# Reading a nanobody interface on GMP synthase, one change at a time

The target is GMP synthase from the water flea Daphnia, an enzyme that makes the nucleotide GMP. The sequence used here may be only one domain of it.

Target sequence: MEELYAALVYRDQLDFEIVPANQVPQSLLESPGRCGYIPSMPGVRYRFLGVGTNQNELRMMALNVLVDEVEYMFGFNPQPHRTRNRG

The binder is a nanobody, a single antibody domain that makes most of its contacts through three loops, CDR1 to CDR3.

Starting binder sequence: QVQLVEYGGGSVQAGGYLRLSCVASGSTSSIRAVGWYRQAPGKERELVASILIGDVTRYADSVKGRFTISRDNAKNTVYLQMNSLKPEDTAVYYCAALSASRGIEKYWGQGTQVTVSS

Computed backbone of the complex, before any changes:
């Protein structure tokens, strides 16, 4: 049985974290792209990206999001639009 | 509070090379990303290259394969190596930093002129 991990992005900190999936509320695990918070760090919010057993794949997912965030925050956005996940 | 100063601009012939430096001072530990922008006369400022924590890099299509962004954390310096320069690379080059200390703040350097002649 492989351990599941979750990728979390902290938009306000331009940072990310890979954590065991059991640290993420079940309701949030069912809704990738939604925001949550860590109870031990009040006021700190994260965006849940997805789960998997391969931490390197999760790191790449988070880094790709951060690159996009940096381009947006620099006031430069060459993309015509970004599509949301469809459920 | 972050201050950025660019160095290394100048004039070169087409096909030449230059290396720009962006030296950061102040609260540099809070810097999460640095980008190089350029602005030619009559054109909008455009992002040329960026570097994140973990040295993740990204480039505009017009400079891929010719420009390389890199970082020396010991010197609080980000570099832009510009090879195979073309006249259309002529612009004022600016560095900008995103800092995450009390929310996200953007800081700009003063700019350095790069001129590429035929």
């Amino acid at each position: 049985m492989e351990e599941l991990y979750a990728a979390l992005v902290y938009r306000d900190q331009l940072d990310f974290e890979i954590v065991p999936a059991n640290q993420v509320p079940q309701s949030l695990l069912e809704s990738p792209g939604r925001c949550g918070y860590i109870p031990s760090m009040p006021g700190v919010r994260y965006r849940f990206l997805g789960v998997g057993t391969n931490q390197n794949e999760l790191r790449m997912m988070a880094l790709n999001v951060l690159v996009d965030e940096v381009e947006y925050m620099f006031g430069f956005n060459p993309q015509p639009h970004r599509t949301r996940n469809r459920g | 509070q972050v201050q950025l100063v660019e160095y290394g601009g100048g004039s070169v012939q087409a096909g030449g090379y230059l290396r720009l430096s962006c030296v950061a001072s102040g609260s540099t530990s809070s810097i999460r990303a640095v980008g190089w922008y350029r602005q030619a006369p009559g054109k909008e400022r455009e992002l040329v290259a960026s570097i994140l924590i973990g040295d993740v890099t990204r480039y505009a299509d017009s400079v891929k394969g010719r420009f390389t962004i890199s970082r020396d954390n010991a010197k609080n310096t980000v570099y832009l190596q510009m090879n195979s320069l073309k006249p259309e690379d002529t612009a004022v080059y600016y560095c900008a930093a995103l800092s995450a200390s009390r929310g996200i703040e953007k800081y700009w350097g003063q700019g350095t002129q790069v001129t590429v002649s035929s």

Binder residues are counted straight along this chain, not by an antibody numbering scheme.

In the starting model, the nanobody sits against a largely greasy target surface. One side is helical, running from Leu63 to Phe76; beside it lie a strand with Leu14 and a loop with Asp12 and Gln13. CDR2 covers the helical side: the binder's Leu52 touches Leu66, Val67 and Val70, while its Arg58 forms salt bridges with Asp68 and Glu71. CDR3 reaches both sides through Leu98 and Ile104. From CDR1, Arg32 hydrogen-bonds to the backbone of Gln13. Framework Tyr37 and CDR3's Lys106 do likewise to the backbones of Phe74 and Met73.

Every structure and every outcome below is a model's prediction, not a measurement, and experiments could disagree. Each variant is compared with the parent, the best design at that point, and its changes are kept only if it is predicted to bind better.

## CDR2 across the strand and helix

The first variant changes glycine 54 to tyrosine. It is predicted to bind better, and tyrosine 54 joins the parent. Gly54 has no steady contact with the target, whereas Tyr54 rests against the target's Phe16. The likely benefit is simple: an aromatic side chain now covers an aromatic target residue where there was no side chain at all.

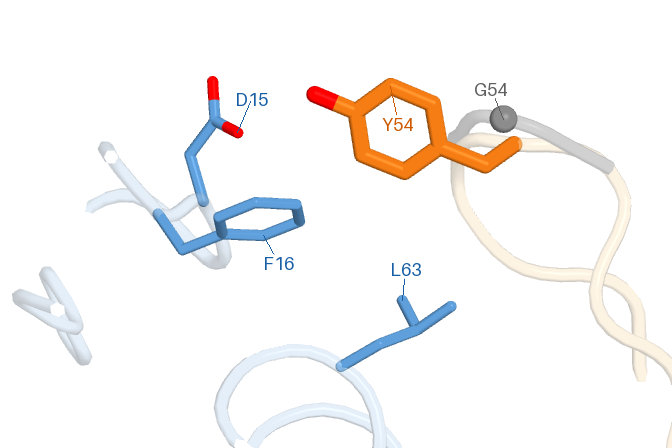
Glycine 54 to tyrosine, with the old residue in gray, the new one in orange and the target's Asp15, Phe16 and Leu63 in blue. These views use one predicted model apiece and draw its polar contacts as dashes; only those that persist from model to model count as bonds in the text.

Next comes leucine 52 to arginine. The modelled interaction gets much weaker, so leucine stays. In the parent, Leu52 lies against Val67 and Val70 of the target. The model offers no trustworthy placement for Arg52, so there are no new contacts to read. A plausible reason is that a charged side chain suits these two greasy valines poorly.

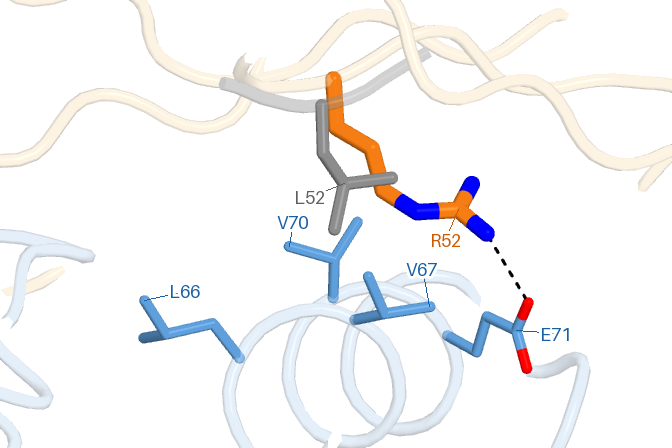
Leucine 52 to arginine, near the target's Leu66, Val67, Val70 and Glu71.

Another variant pairs isoleucine 53 to tryptophan with leucine 98 to serine. Together they are predicted to be strongly deleterious, and neither is kept. Ile53 touches the target's Asp15; Leu98, in CDR3, touches Leu14, Val70, Met73 and Phe74. The variant has no reliable pose. Serine is too small and polar to replace leucine's greasy contacts, which may contribute, but the pair cannot show which change does the harm.

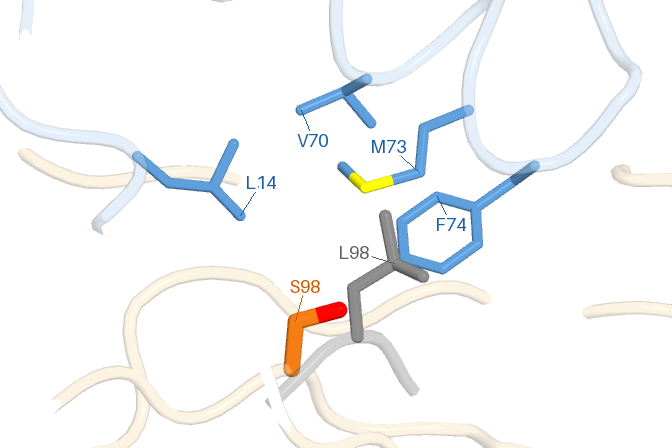
Leucine 98 to serine, near the target's Leu14, Val70, Met73 and Phe74.

Tyrosine 54 to histidine is predicted to be neutral, and the parent keeps its tyrosine. His54 still touches Phe16, adds Asp15 and Leu63, and hydrogen-bonds to Asp15. The binder also shifts. Leu47 gains Glu71, Leu52 gains Leu66 and Arg58 gains a salt bridge with Asp68, but Ala33, Leu47 and Ser50 all lose Phe74. Perhaps these gains and losses roughly cancel.

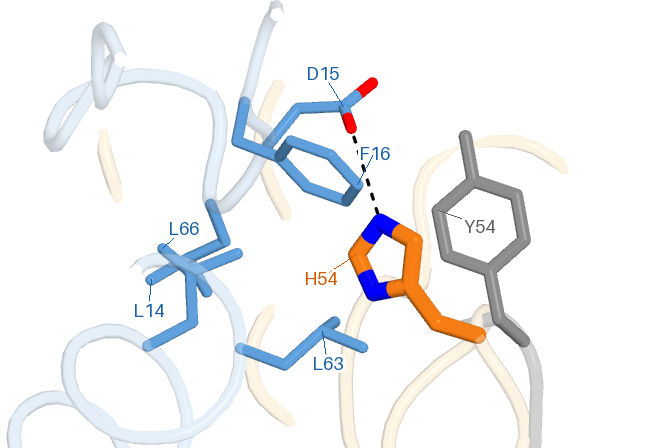
Tyrosine 54 to histidine, with the target's Leu14, Asp15, Phe16, Leu63 and Leu66.

## CDR1 beside Val70 and Phe74

Alanine 33 to glycine is predicted to diminish binding, so alanine stays. Ala33 sits against the target's Val70 and Phe74; Gly33 keeps only a light touch on Phe74. Elsewhere, Arg32 gains a salt bridge with Asp15, Leu52 reaches Phe74 and Ala100 reaches Leu14, while Leu98 loses Leu14. Losing even alanine's small greasy side chain may matter here, though the other shifts blur the picture.

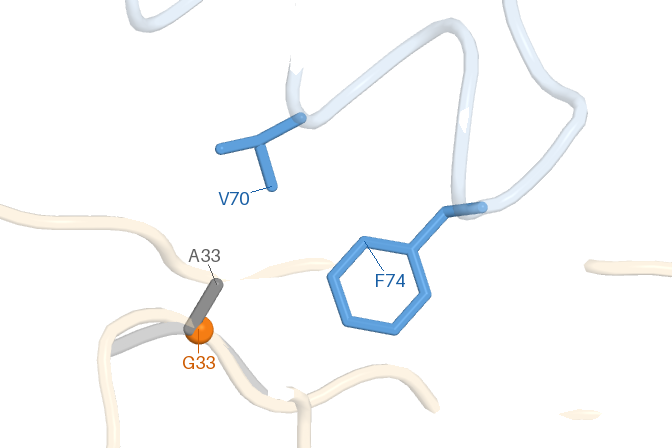
Alanine 33 to glycine, beside the target's Val70 and Phe74.

The next variant combines glycine 35 to leucine with arginine 58 to lysine. The pair is computed to be unfavorable and is not adopted. Gly35 only grazes Phe74, while Leu35 touches both Val70 and Phe74. Lys58, in CDR2, keeps arginine's contacts with Val67 and Glu71, including the salt bridge to Glu71. Around them, Leu52 gains Leu66, and Ala96 and Trp108 gain Phe74. However, Ala33 and Leu47 lose Phe74, and Tyr37 loses its hydrogen bond to that residue's backbone. Leu35's extra bulk may disturb its neighbors, but this variant does not separate the two changes.

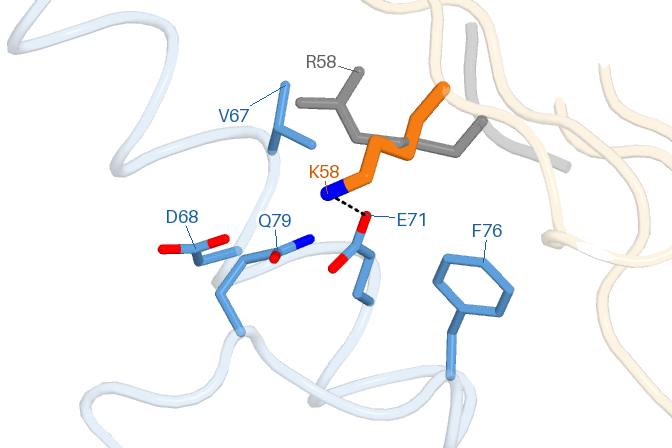
Arginine 58 to lysine, near the target's Val67, Asp68, Glu71, Phe76 and Gln79.

## CDR3 between strand and helix

Here leucine 98 becomes tyrosine and isoleucine 104 becomes valine. This double variant is predicted to bind worse, and the parent is unchanged. Leu98 touches Leu14, Val70, Met73 and Phe74 of the target, while Ile104 touches Asp12, Leu14 and Met73. With no dependable pose for the new side chains, the contacts cannot explain the result or divide the blame. One possibility is that the larger, more polar tyrosine fits leucine's greasy site less well.

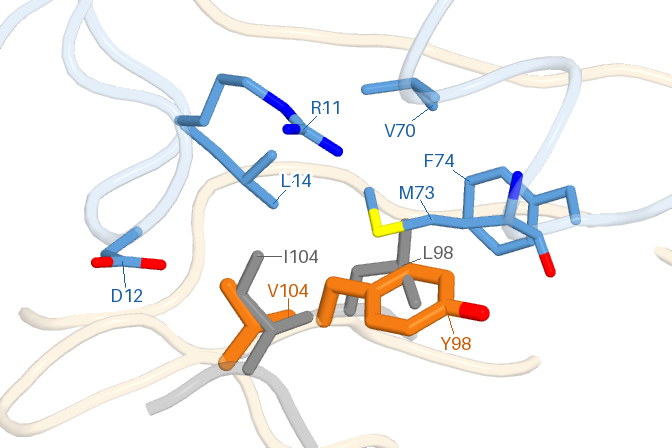
Leucine 98 to tyrosine with isoleucine 104 to valine, near the target's Arg11, Asp12, Leu14, Val70, Met73 and Phe74.

## CDR2 along the helix

Serine 50 to tryptophan is predicted to boost binding, and tryptophan 50 enters the parent beside tyrosine 54. Ser50 touches only Phe74; Trp50 covers Val67, Val70, Glu71 and Phe74. Tyr54 also gains a hydrogen bond to Asp15, and Ile104 gains Gln13. In exchange, Leu52 gives up Val67 and Val70, and Arg58 gives up its salt bridge with Glu71. The broad, greasy face of tryptophan probably more than repays those losses.

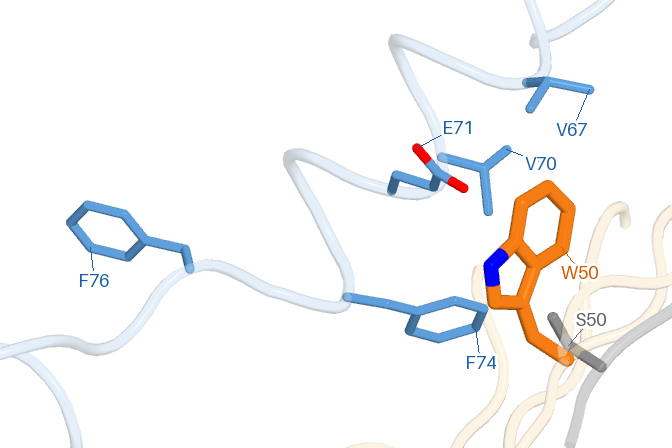
Serine 50 to tryptophan, over the target's Val67, Val70, Glu71, Phe74 and Phe76.

Arginine 58 to lysine, now on its own, is predicted to be neutral, and arginine remains. In this parent Arg58 touches only Val67, and Lys58 makes just light contact with Val67 and Glu71. Both side chains are long and positively charged, which may be why the swap matters little.

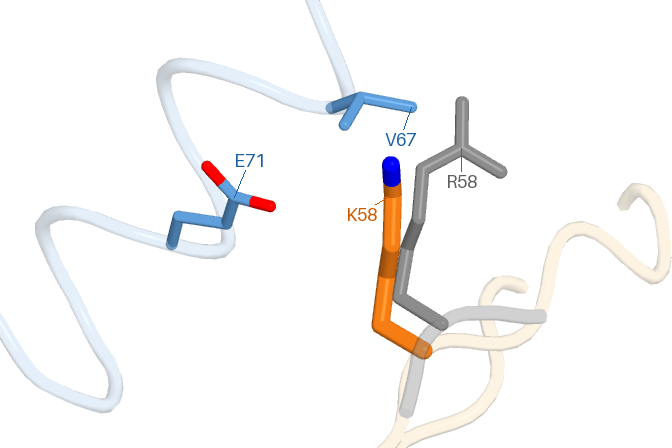
Arginine 58 to lysine, near the target's Val67 and Glu71.

## CDR3 at the loop edge

Glycine 103 to isoleucine leaves the modelled interaction about as strong as before, so glycine stays. Gly103 brushes Asp12 and Gln13 of the target; Ile103 instead brushes Asn85 and Arg86, and neighboring Ile104 loses Gln13. One set of weak contacts replaces another, which fits a flat outcome.

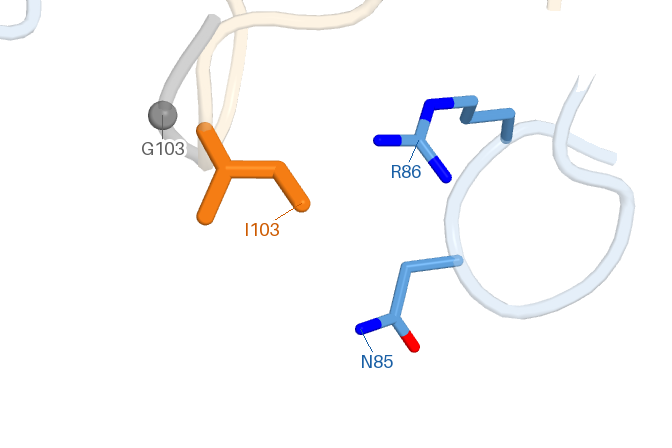
Glycine 103 to isoleucine, near the target's Asn85 and Arg86.

## Position 50 above Phe74

The next variant changes tryptophan 50 to serine and tyrosine 54 to leucine. Together they are predicted to bind far worse, and both aromatics stay. Ser50 retains only Phe74 from tryptophan's four contacts. Leu54 retains Leu63 but loses Phe16 and the hydrogen bond to Asp15. Leu52 regains Val67. Less aromatic surface on the target is a likely factor, though the two losses cannot be weighed separately.

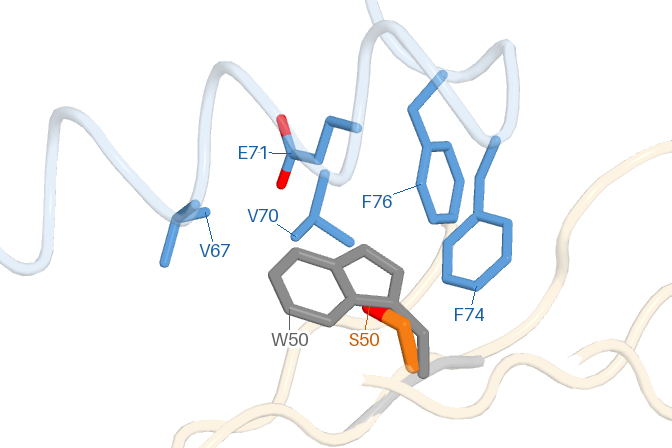
Tryptophan 50 to serine, near the target's Val67, Val70, Glu71, Phe74 and Phe76.

Tryptophan 50 to arginine is computed to be highly unfavorable, and the parent stands. Arg50 forms a salt bridge with Glu71 and still touches Phe74, but loses Val67 and Val70. Leu52 picks up both valines and Arg58 picks up Glu71. Even so, one charge pairing apparently does not make up for tryptophan's broad greasy contact.

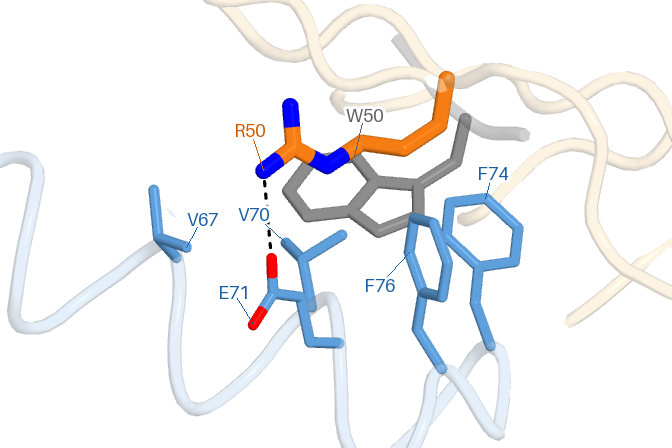
Tryptophan 50 to arginine, near the target's Val67, Val70, Glu71, Phe74 and Phe76.

With tryptophan 50 to leucine, the modelled interaction gets weaker, and tryptophan is retained. Leu50 keeps Val70, Glu71 and Phe74 but loses Val67, which Leu52 picks up. Ala33 loses Val70 and Ile104 loses Gln13. Leucine is greasy but smaller and not aromatic, so it probably covers less of this surface.

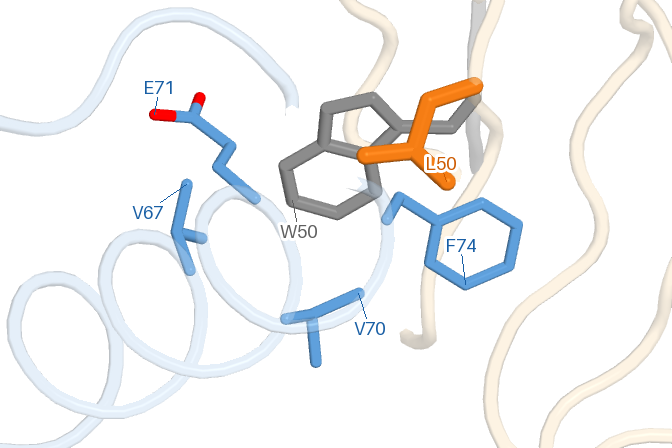
Tryptophan 50 to leucine, near the target's Val67, Val70, Glu71 and Phe74.

Another variant joins tryptophan 50 to serine with glycine 103 to proline. The combination is predicted to be severely deleterious, and the parent keeps both original residues. Neither Ser50 nor Pro103 holds a steady target contact, and the binder shifts. Leu52 gains Val67 and Ile53 gains Asp15, while Tyr54 loses Leu63 and Ile104 loses Gln13. Losing tryptophan's large surface may account for part of this, but proline's share is unknown.

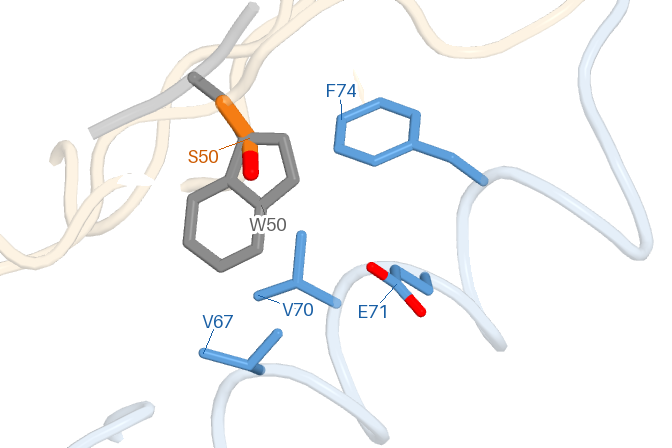
Tryptophan 50 to serine, near the target's Val67, Val70, Glu71 and Phe74.

## Position 52 between strand and helix

Leucine 52 to phenylalanine is combined with isoleucine 104 to valine. The pair is predicted to be beneficial, and both changes enter the parent. Leu52 only grazes Leu63, Leu66 and Val70 in this parent; Phe52 sits firmly against all three and adds Leu14. Val104 keeps Asp12, Leu14 and Met73 but loses Gln13, and Ala33 loses Val70. Phenylalanine's larger greasy surface is a reasonable explanation, but the two changes were not tested apart.

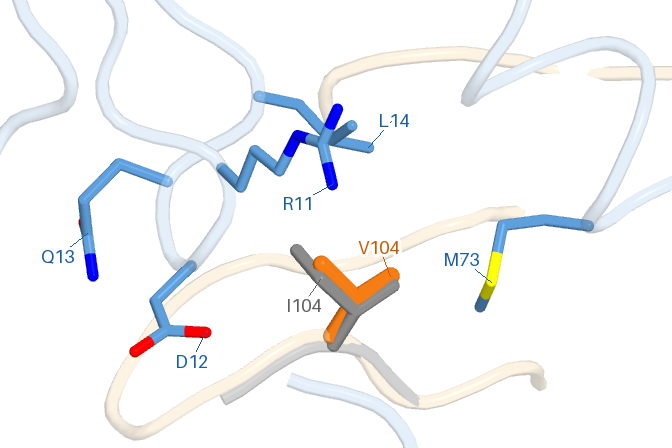
Isoleucine 104 to valine, near the target's Arg11, Asp12, Gln13, Leu14 and Met73.

Phenylalanine 52 to histidine is predicted to diminish binding, so phenylalanine stays. His52 hydrogen-bonds to the backbone of Leu14 but gives up phenylalanine's contacts with Leu14, Leu63, Leu66 and Val70. Arg58 gains Val67 as Val56 loses it. A more polar ring seems less suited to this greasy patch, even with a hydrogen bond.

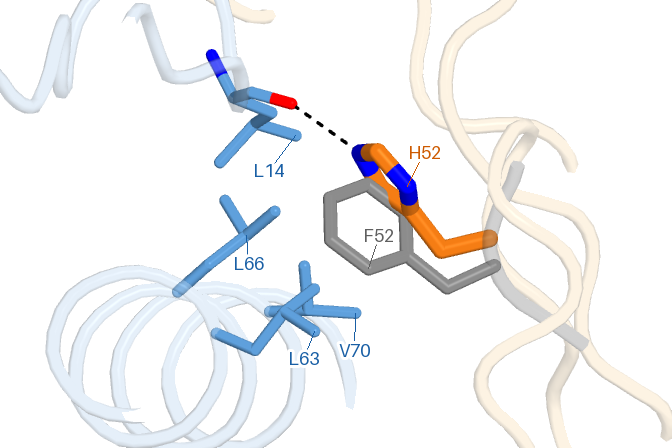
Phenylalanine 52 to histidine, near the target's Leu14, Leu63, Leu66 and Val70.

## The whole interface

The best design carries tryptophan 50, phenylalanine 52, tyrosine 54 and valine 104. It is predicted to bind far better than the starting design, although the model is only moderately confident in its interface.

Final binder sequence: QVQLVEYGGGSVQAGGYLRLSCVASGSTSSIRAVGWYRQAPGKERELVAWIFIYDVTRYADSVKGRFTISRDNAKNTVYLQMNSLKPEDTAVYYCAALSASRGVEKYWGQGTQVTVSS

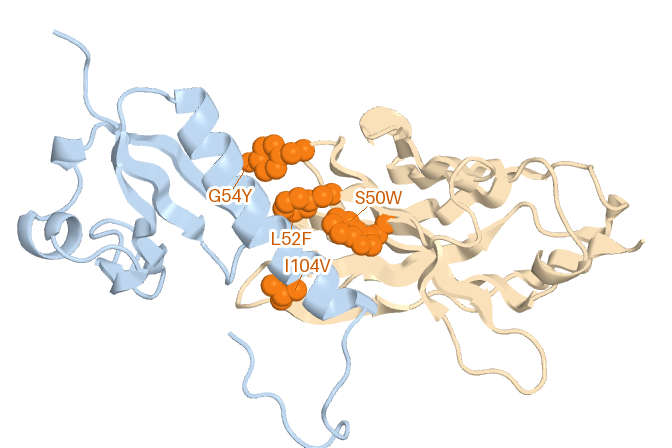
The whole final complex, with the target in pale blue, the binder in pale orange and the side chains that differ from the start as orange spheres.

## What this target wants from a binder

The predictions favor a broad greasy face in CDR2, with a few polar contacts at its edges. At position 50, they favor tryptophan over the target's Val67, Val70 and Phe74: serine and leucine do worse, and arginine fails badly despite its salt bridge. Position 52 wants a greasy side chain facing Leu14, Leu63, Leu66 and Val70. Phenylalanine looks good there, though it arrived together with valine 104, while arginine and histidine both look unfavorable. At position 54, a ring that reaches Phe16 is favored over glycine, and tyrosine and histidine come out about equal. Leucine there was tried only alongside the loss of tryptophan 50.

Elsewhere, alanine 33 is preferred to glycine. Leucine 98 seems worth keeping for its contacts with both strand and helix, but its serine and tyrosine replacements were tested only in pairs. Valine 104 appears in one worse pair and one better pair, so its own effect is open. Position 58 tolerates lysine in the parent with tryptophan 50, and position 103 tolerates isoleucine. Leucine 35 and proline 103 remain unproven risks, each seen only in a losing pair. Arg32, Tyr37 and Lys106 hydrogen-bond to the target's backbone in the final model, but no variant changes them, so their importance is untested.

The main things to avoid, as far as these predictions go, are charge in the middle of the greasy patch and small side chains where a large aromatic one can cover it.